The target is a bacterial thioesterase.

Target sequence: MSSPQLPLASGLEATFEKVVPFEWTIAHYNPSLPAILSTPSMIAMMEIAAARAVECALPEGMMTLGTRIEIDHLKSCPQGSTVTAWARLDKIDGRFLYFEVEARHGNVVLGRGRVGRAIVDTKRFIKASGA

Starting binder sequence: RVRTVPFEITNGLIVPEDPEASAPVDQGGNYVVRYRIVAELVDDDDGITLRPESAEVEVRRRQ

Computed backbone of the complex, before any changes:
Amino acid sequence: MSSPQLPLASGLEATFEKVVPFEWTIAHYNPSLPAILSTPSMIAMMEIAAARAVECALPEGMMTLGTRIEIDHLKSCPQGSTVTAWARLDKIDGRFLYFEVEARHGNVVLGRGRVGRAIVDTKRFIKASGA
Amino acid sequence: RVRTVPFEITNGLIVPEDPEASAPVDQGGNYVVRYRIVAELVDDDDGITLRPESAEVEVRRRQ
């Protein structure tokens, strides 16, 4: 078992950036709606950033799973905009990790809040998942 | 108002399935979409799964 490259500690952070594709807009679900970033897609970006923030601090074979979402989506953002999600590890409670998260388009905050994730053995989760 | 939505776990991410296509559609920023989701980790002999505890979405007017 190889050691993690970084210690698991509060303050670890990361970003995830993407140009909003059509599939991540509410128009993908309902063509009569505008092509703006959906809240579920913004949350996914935040969760990816949170997972990345701790990735190099986990032992090999471990990953995190989302366990909690507490998010406000504040402003619309159209297809084609570059959105950056940011996450910072704020609290560690055994295998449970809690992050501050934020998504921005340029200097405009699109959404913010907290997410929780749990450290798990990757093989045990993949084998058990039916979805 | 608050409504319940289903969700799934895909590739370790909580993925809400919201047929009402949530987003703050108001161009003036008068509405906020709030998600509150909790999943319970179950870790036993059969492996690791997440069990939904609650999943709520609120669209509310910003003051």

All structures and shifts in binding described here are computed predictions, not measurements.

Design 1. Binder E8 grazes target A131, and binder I9 rests against target F125. Is E8R+I9V predicted to strengthen, weaken or preserve binding relative to the starting design?

Prediction: It strengthens binding, and this design becomes the current lead. R8 makes no lasting contact, and V9 only brushes target L65 and F125. These sparse contacts do not explain the gain, and neither change can be credited alone.

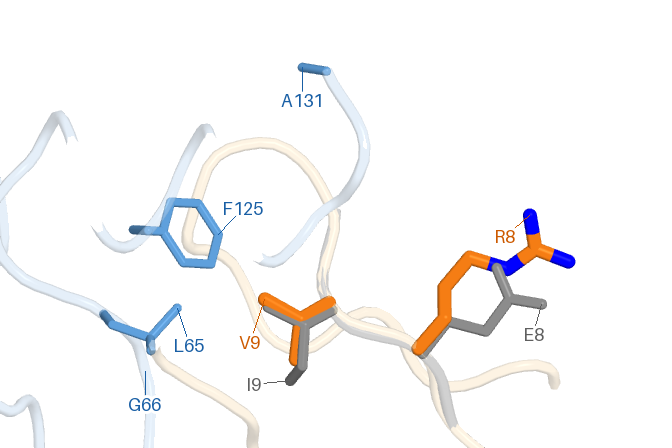
E8R+I9V near target L65, G66, F125 and A131, with old side chains gray, new ones orange and target residues blue. The close-ups each come from a single predicted structure, whose polar contacts are dashed; the text goes by what most predictions agree on, which may be fewer bonds.

Design 2. Binder loop residue G28 skims target K75, while strand residue L50 sits against target L65. Is G28F+L50M expected to bind more tightly than the current lead?

Prediction: No, less tightly. F28 finds no stable partner, and M50 touches target L65 and T67. An unused aromatic ring or the more flexible methionine could be responsible.

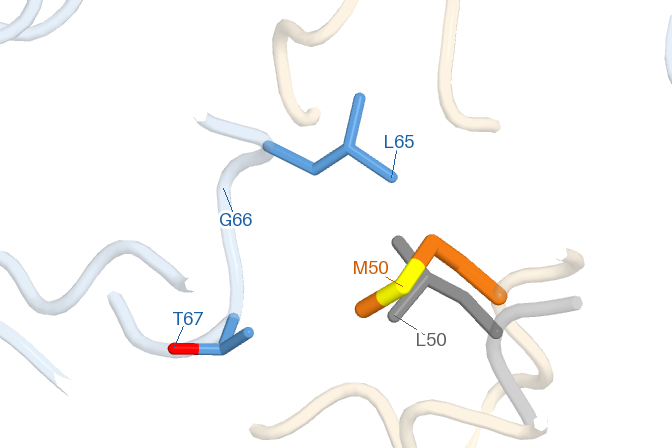
L50M beside target L65, G66 and T67.

Design 3. Binder strand residue L13 lies against target E47 and I48. How does L13K alter the modelled interaction?

Prediction: The interaction is diminished. K13 keeps both contacts and adds target A44, while binder A21 loses target I26. Despite the nearby glutamate, this spot probably suits a nonpolar side chain better than a charged one.

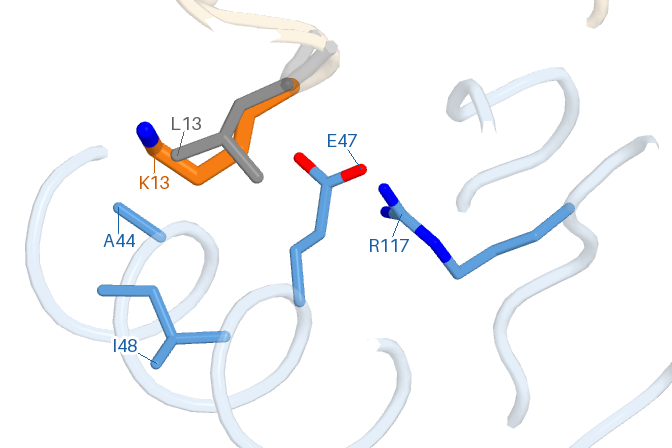
L13K with target A44, E47, I48 and R117.

Design 4. Binder helix residue A21 touches target I26. Binder strand residue I37 meets target I69 through both side-chain packing and backbone hydrogen bonding. Should we expect A21F+I37K to strengthen, weaken or preserve binding?

Prediction: It weakens binding greatly, and no reliable bound arrangement emerges. Lysine may bring charge into a hydrophobic contact, or phenylalanine may crowd the helix.

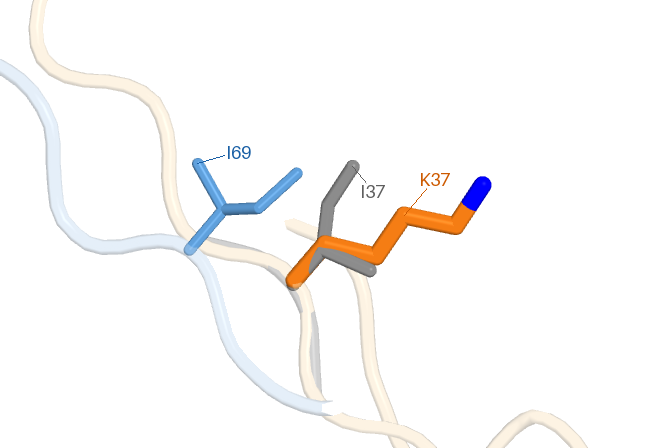
I37K next to target I69.

Design 5. Binder L13 contacts target E47 and I48, and P16, on the same strand, contacts target P40. Does L13Q+P16W bind more tightly than the current lead in the model?

Prediction: No, less tightly. W16 reaches target P40, I43 and I69, but Q13 has no steady contact. Binder G12 and I14 also lose their hydrogen bonds to target G66, R117 and E47. The bulky ring may displace the strand, or glutamine may fail to anchor it.

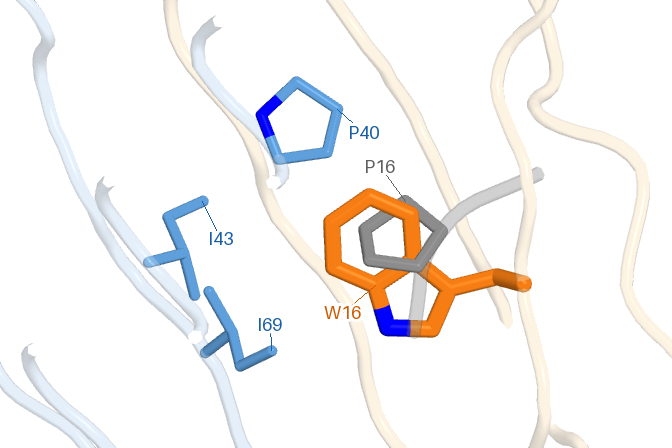
P16W among target P40, I43 and I69.

Design 6. Binder helix residue S22 hydrogen-bonds to target T39 through its backbone. What does S22D do to the predicted interaction?

Prediction: It leaves the interaction about the same, and the current lead stays. D22 merely grazes target I26, S38, T39 and P40, while binder V25 and V33 lose their packing on target I36 and T39, respectively. The serine's hydrogen bonds appear dispensable.

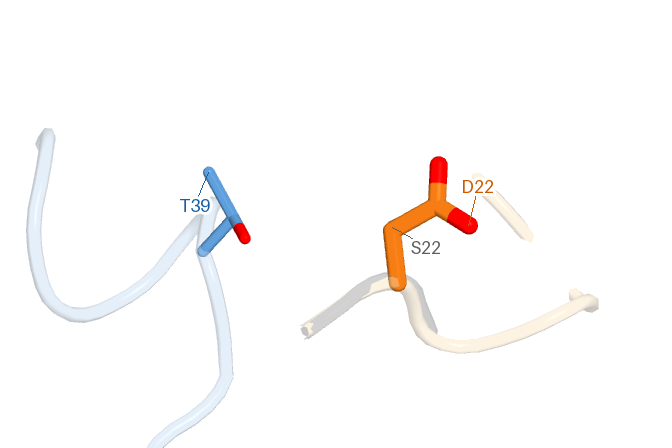
S22D beside target T39.

Design 7. Binder I37 and A39 pair their backbones with target I69 and T67, respectively, and pack against those residues. By the computed estimate, does I37P+A39G strengthen, weaken or preserve binding?

Prediction: It weakens binding sharply, leaving no trustworthy model of the complex. Proline lacks a backbone NH to donate, and glycine adds flexibility while removing packing. Either could undo the pairing of binder and target strands.

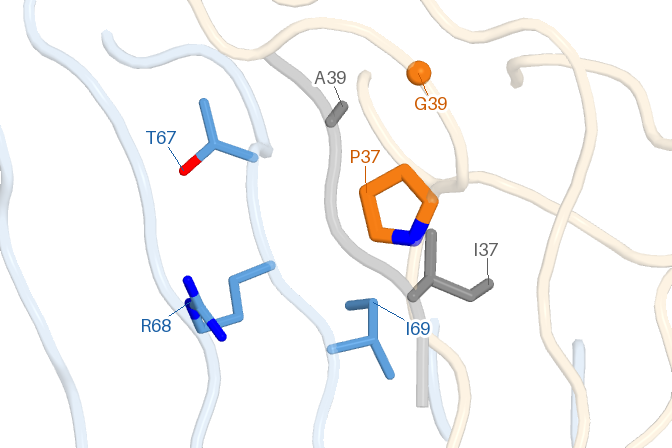
I37P+A39G laid onto the earlier design's pose, with target T67, R68 and I69.

Design 8. Binder I14 lies along target G66, T67, R68 and I69, with a backbone hydrogen bond to target E47. Binder A21 touches target I26. Is I14T+A21I predicted to bind more tightly than the current lead?

Prediction: No, less tightly. T14 keeps the E47 bond and adds one to the G66 backbone, but now packs only against G66. I21 brushes target I26, S38 and P40. The new hydrogen bond may not repay the lost packing, though I21 could share the blame.

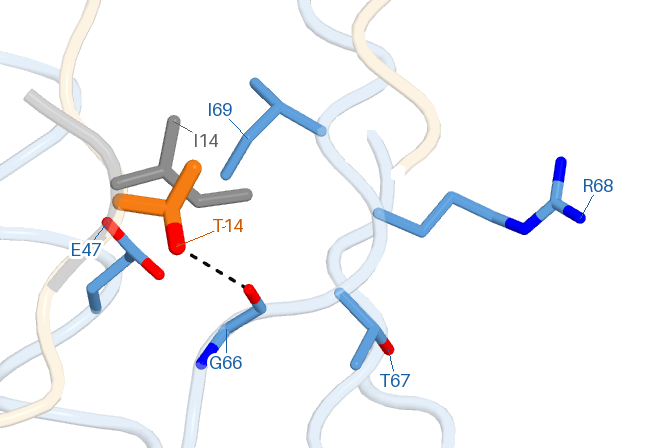
I14T with target E47, G66, T67, R68 and I69.

Design 9. Binder N30 sits in a loop with no persistent target contact. How does N30K affect the computed interaction?

Prediction: The interaction is enhanced, and this design becomes the current lead. K30 makes no steady contact either, and binder R62 moves near the like-charged target K75, which would not ordinarily help. The contacts leave this gain unexplained.

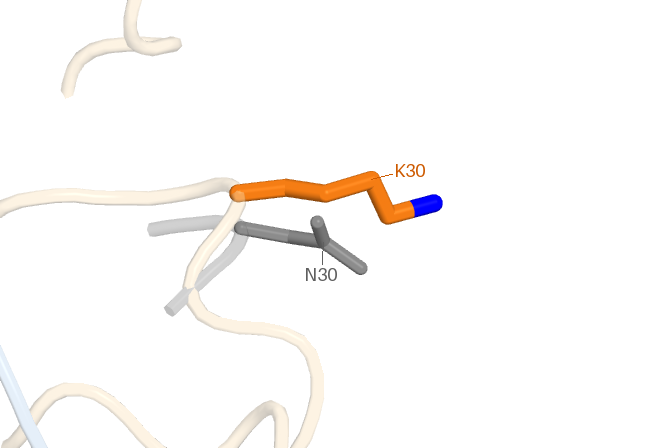
N30K, with no target residue close enough to be drawn.

Design 10. The backbone of binder loop residue G12 hydrogen-bonds to target G66 and R117. Binder strand residue L41 leans on target R95 and F96. Is G12E+L41Q estimated to strengthen, weaken or preserve binding?

Prediction: It weakens binding severely, and the binder cannot be placed with confidence. Glutamate may not fit where the backbones approach so closely, and glutamine may be a poor partner for the F96 ring.

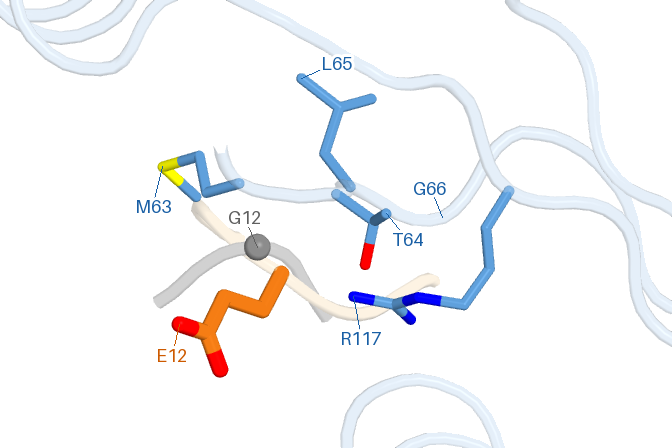
G12E near target M63, T64, L65, G66 and R117.

Design 11. Binder strand residue T49 makes only glancing contact with target A128. Should T49V bind more tightly than the current lead, according to the model?

Prediction: No, less tightly. Valine is similar in shape but lacks the hydroxyl, and it makes no lasting target contact. Losing so faint a contact hardly explains the result.

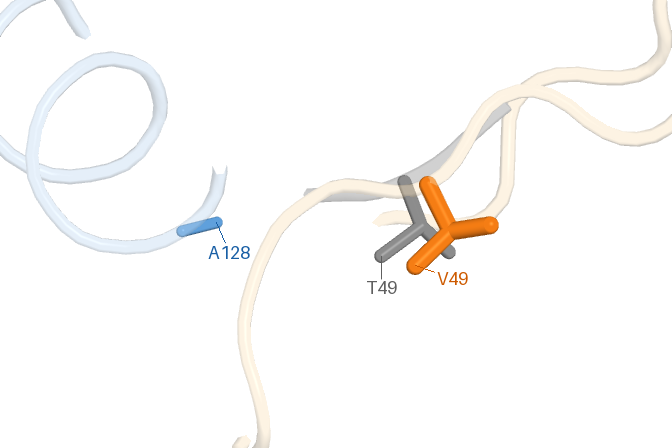
T49V near target A128.

Design 12. Binder V9 brushes target F125, and binder strand residue I48 nestles against target V120, R124 and F125. How is V9I+I48V expected to alter the interaction?

Prediction: The interaction is diminished. I9 only skims target G66 and F125. V48 gains a backbone hydrogen bond with R124 but no longer packs against F125. The shorter side chain may underfill this patch, although undoing I9V could also contribute.

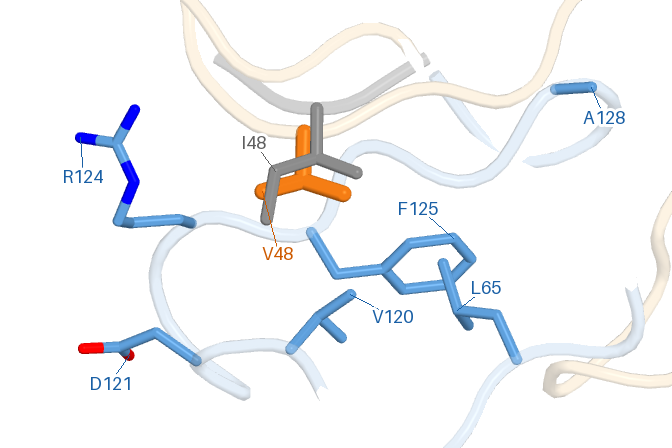
I48V with target L65, V120, R124 and F125.

Design 13. Binder L50 rests on target L65. Does L50Y strengthen, weaken or preserve predicted binding?

Prediction: It weakens binding. Y50 keeps L65 and hydrogen-bonds to the backbone of target G66, but binder L41 shifts from target R95 and F96 to T67. The larger ring probably disturbs neighboring packing. Together with the design containing M50, this suggests that leucine's shape suits the site.

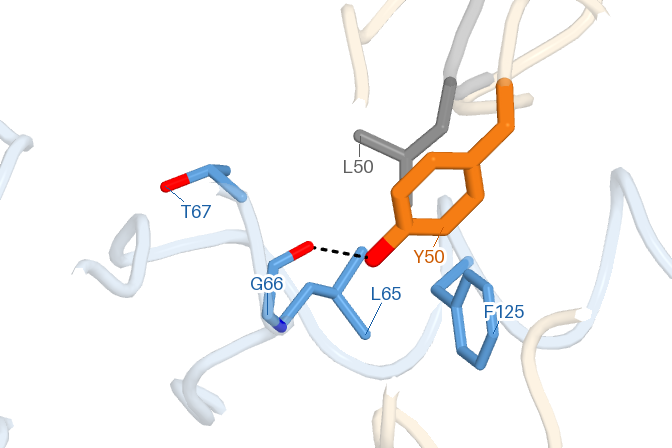
L50Y with target L65, G66, T67 and F125.

Design 14. Binder G12 holds target G66 and R117 through backbone hydrogen bonds. Is G12A modelled to bind more tightly than the current lead?

Prediction: No, less tightly. A12 retains both bonds and adds packing against target L65, so lost hydrogen bonds are not the cause. The loop may need glycine's small size or backbone freedom, which would also fit the design containing E12.

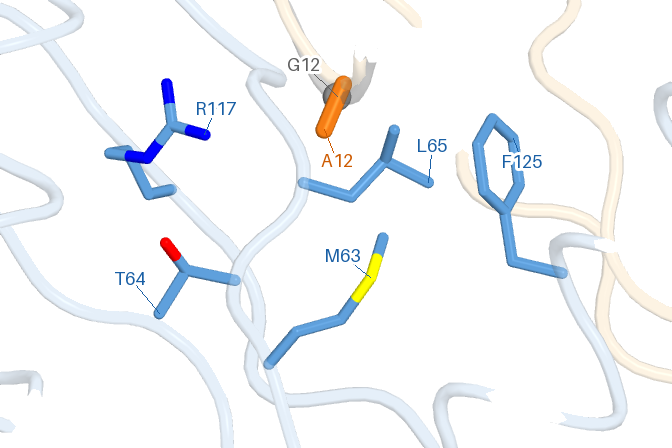
G12A near target M63, T64, L65, R117 and F125.

Design 15. Binder helix residue D26 has no regular target partner. Binder A39 packs against target T67 and pairs with its backbone. What is the predicted effect of D26A+A39L on the interaction?

Prediction: The interaction is enhanced, and this design becomes the current lead. A26 lightly touches target P34, I36 and S76, while L39 keeps both kinds of contact with T67. Binder R36 gains a salt bridge to target E70, though it also nears the like-charged target R68. Leucine may fill the space better, or alanine may steady the helix, but their effects cannot be separated.

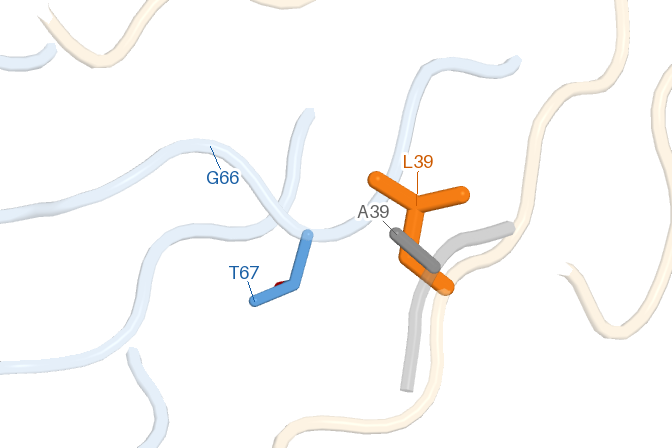
A39L beside target G66 and T67.

Design 16. Binder helix residue P19 sits against target Y29 and P40, and binder strand residue V32 against target D72 and L74. Is P19M+V32A computed to bind more tightly than the current lead?

Prediction: No, less tightly. M19 keeps the same partners, but A32 only grazes target H73 and L74. Reduced packing along the strand is a plausible cause, as is the loss of proline's rigidity.

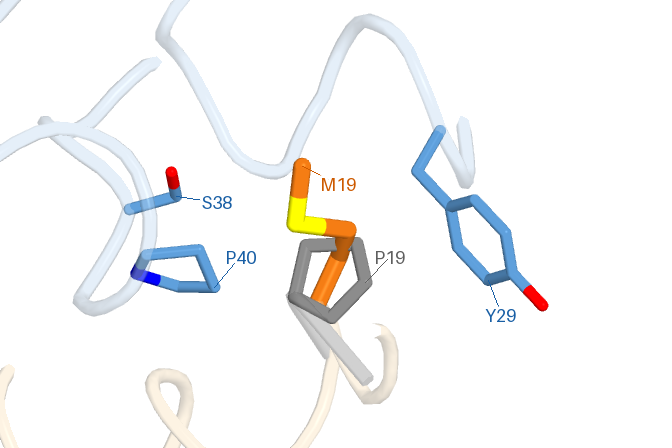
P19M with target Y29, S38 and P40.

The best design overall is design 15, which carries E8R+I9V+N30K+D26A+A39L and is predicted to bind far better than the starting design.

Final binder sequence: RVRTVPFRVTNGLIVPEDPEASAPVAQGGKYVVRYRIVLELVDDDDGITLRPESAEVEVRRRQ

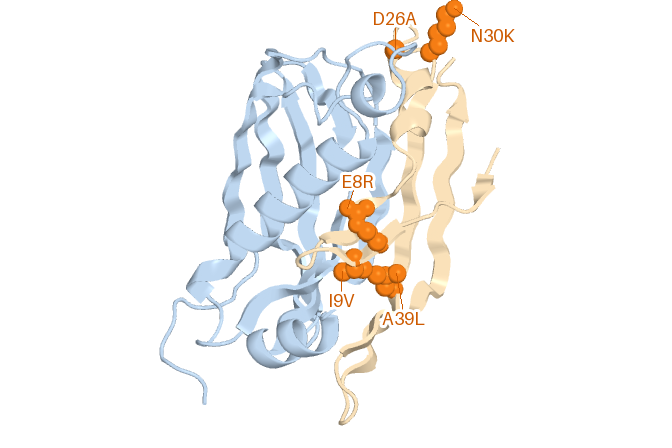
The whole final complex, with the target pale blue, the binder pale orange and side chains that differ from the start as orange spheres.

The predictions favor a binder strand paired with the target's own: binder V33, Y35, I37 and L39 hydrogen-bond to the backbones of target H73, I71, I69 and T67. Positions 37 and 39 appear to want hydrophobic side chains that support a strand. Binder R34, R36 and D43 add salt bridges to target D72, E70 and the R95/R124 pair, respectively, though these binder residues were never varied.

Around that strand, the predictions favor glycine at binder position 12 and well-fitted nonpolar side chains: L13 against target E47 and I48, L50 against target L65 and, on evidence from paired changes only, I14 along target G66 to I69, V32 against target L74, L41 against target F96 and I48 against target F125. Binder position 22 tolerates either serine or aspartate.

The predictions argue against proline or glycine in the paired strand, and against polar or bulky replacements at these packed positions. An added contact or hydrogen bond does not ensure better predicted binding, especially when neighboring contacts are lost.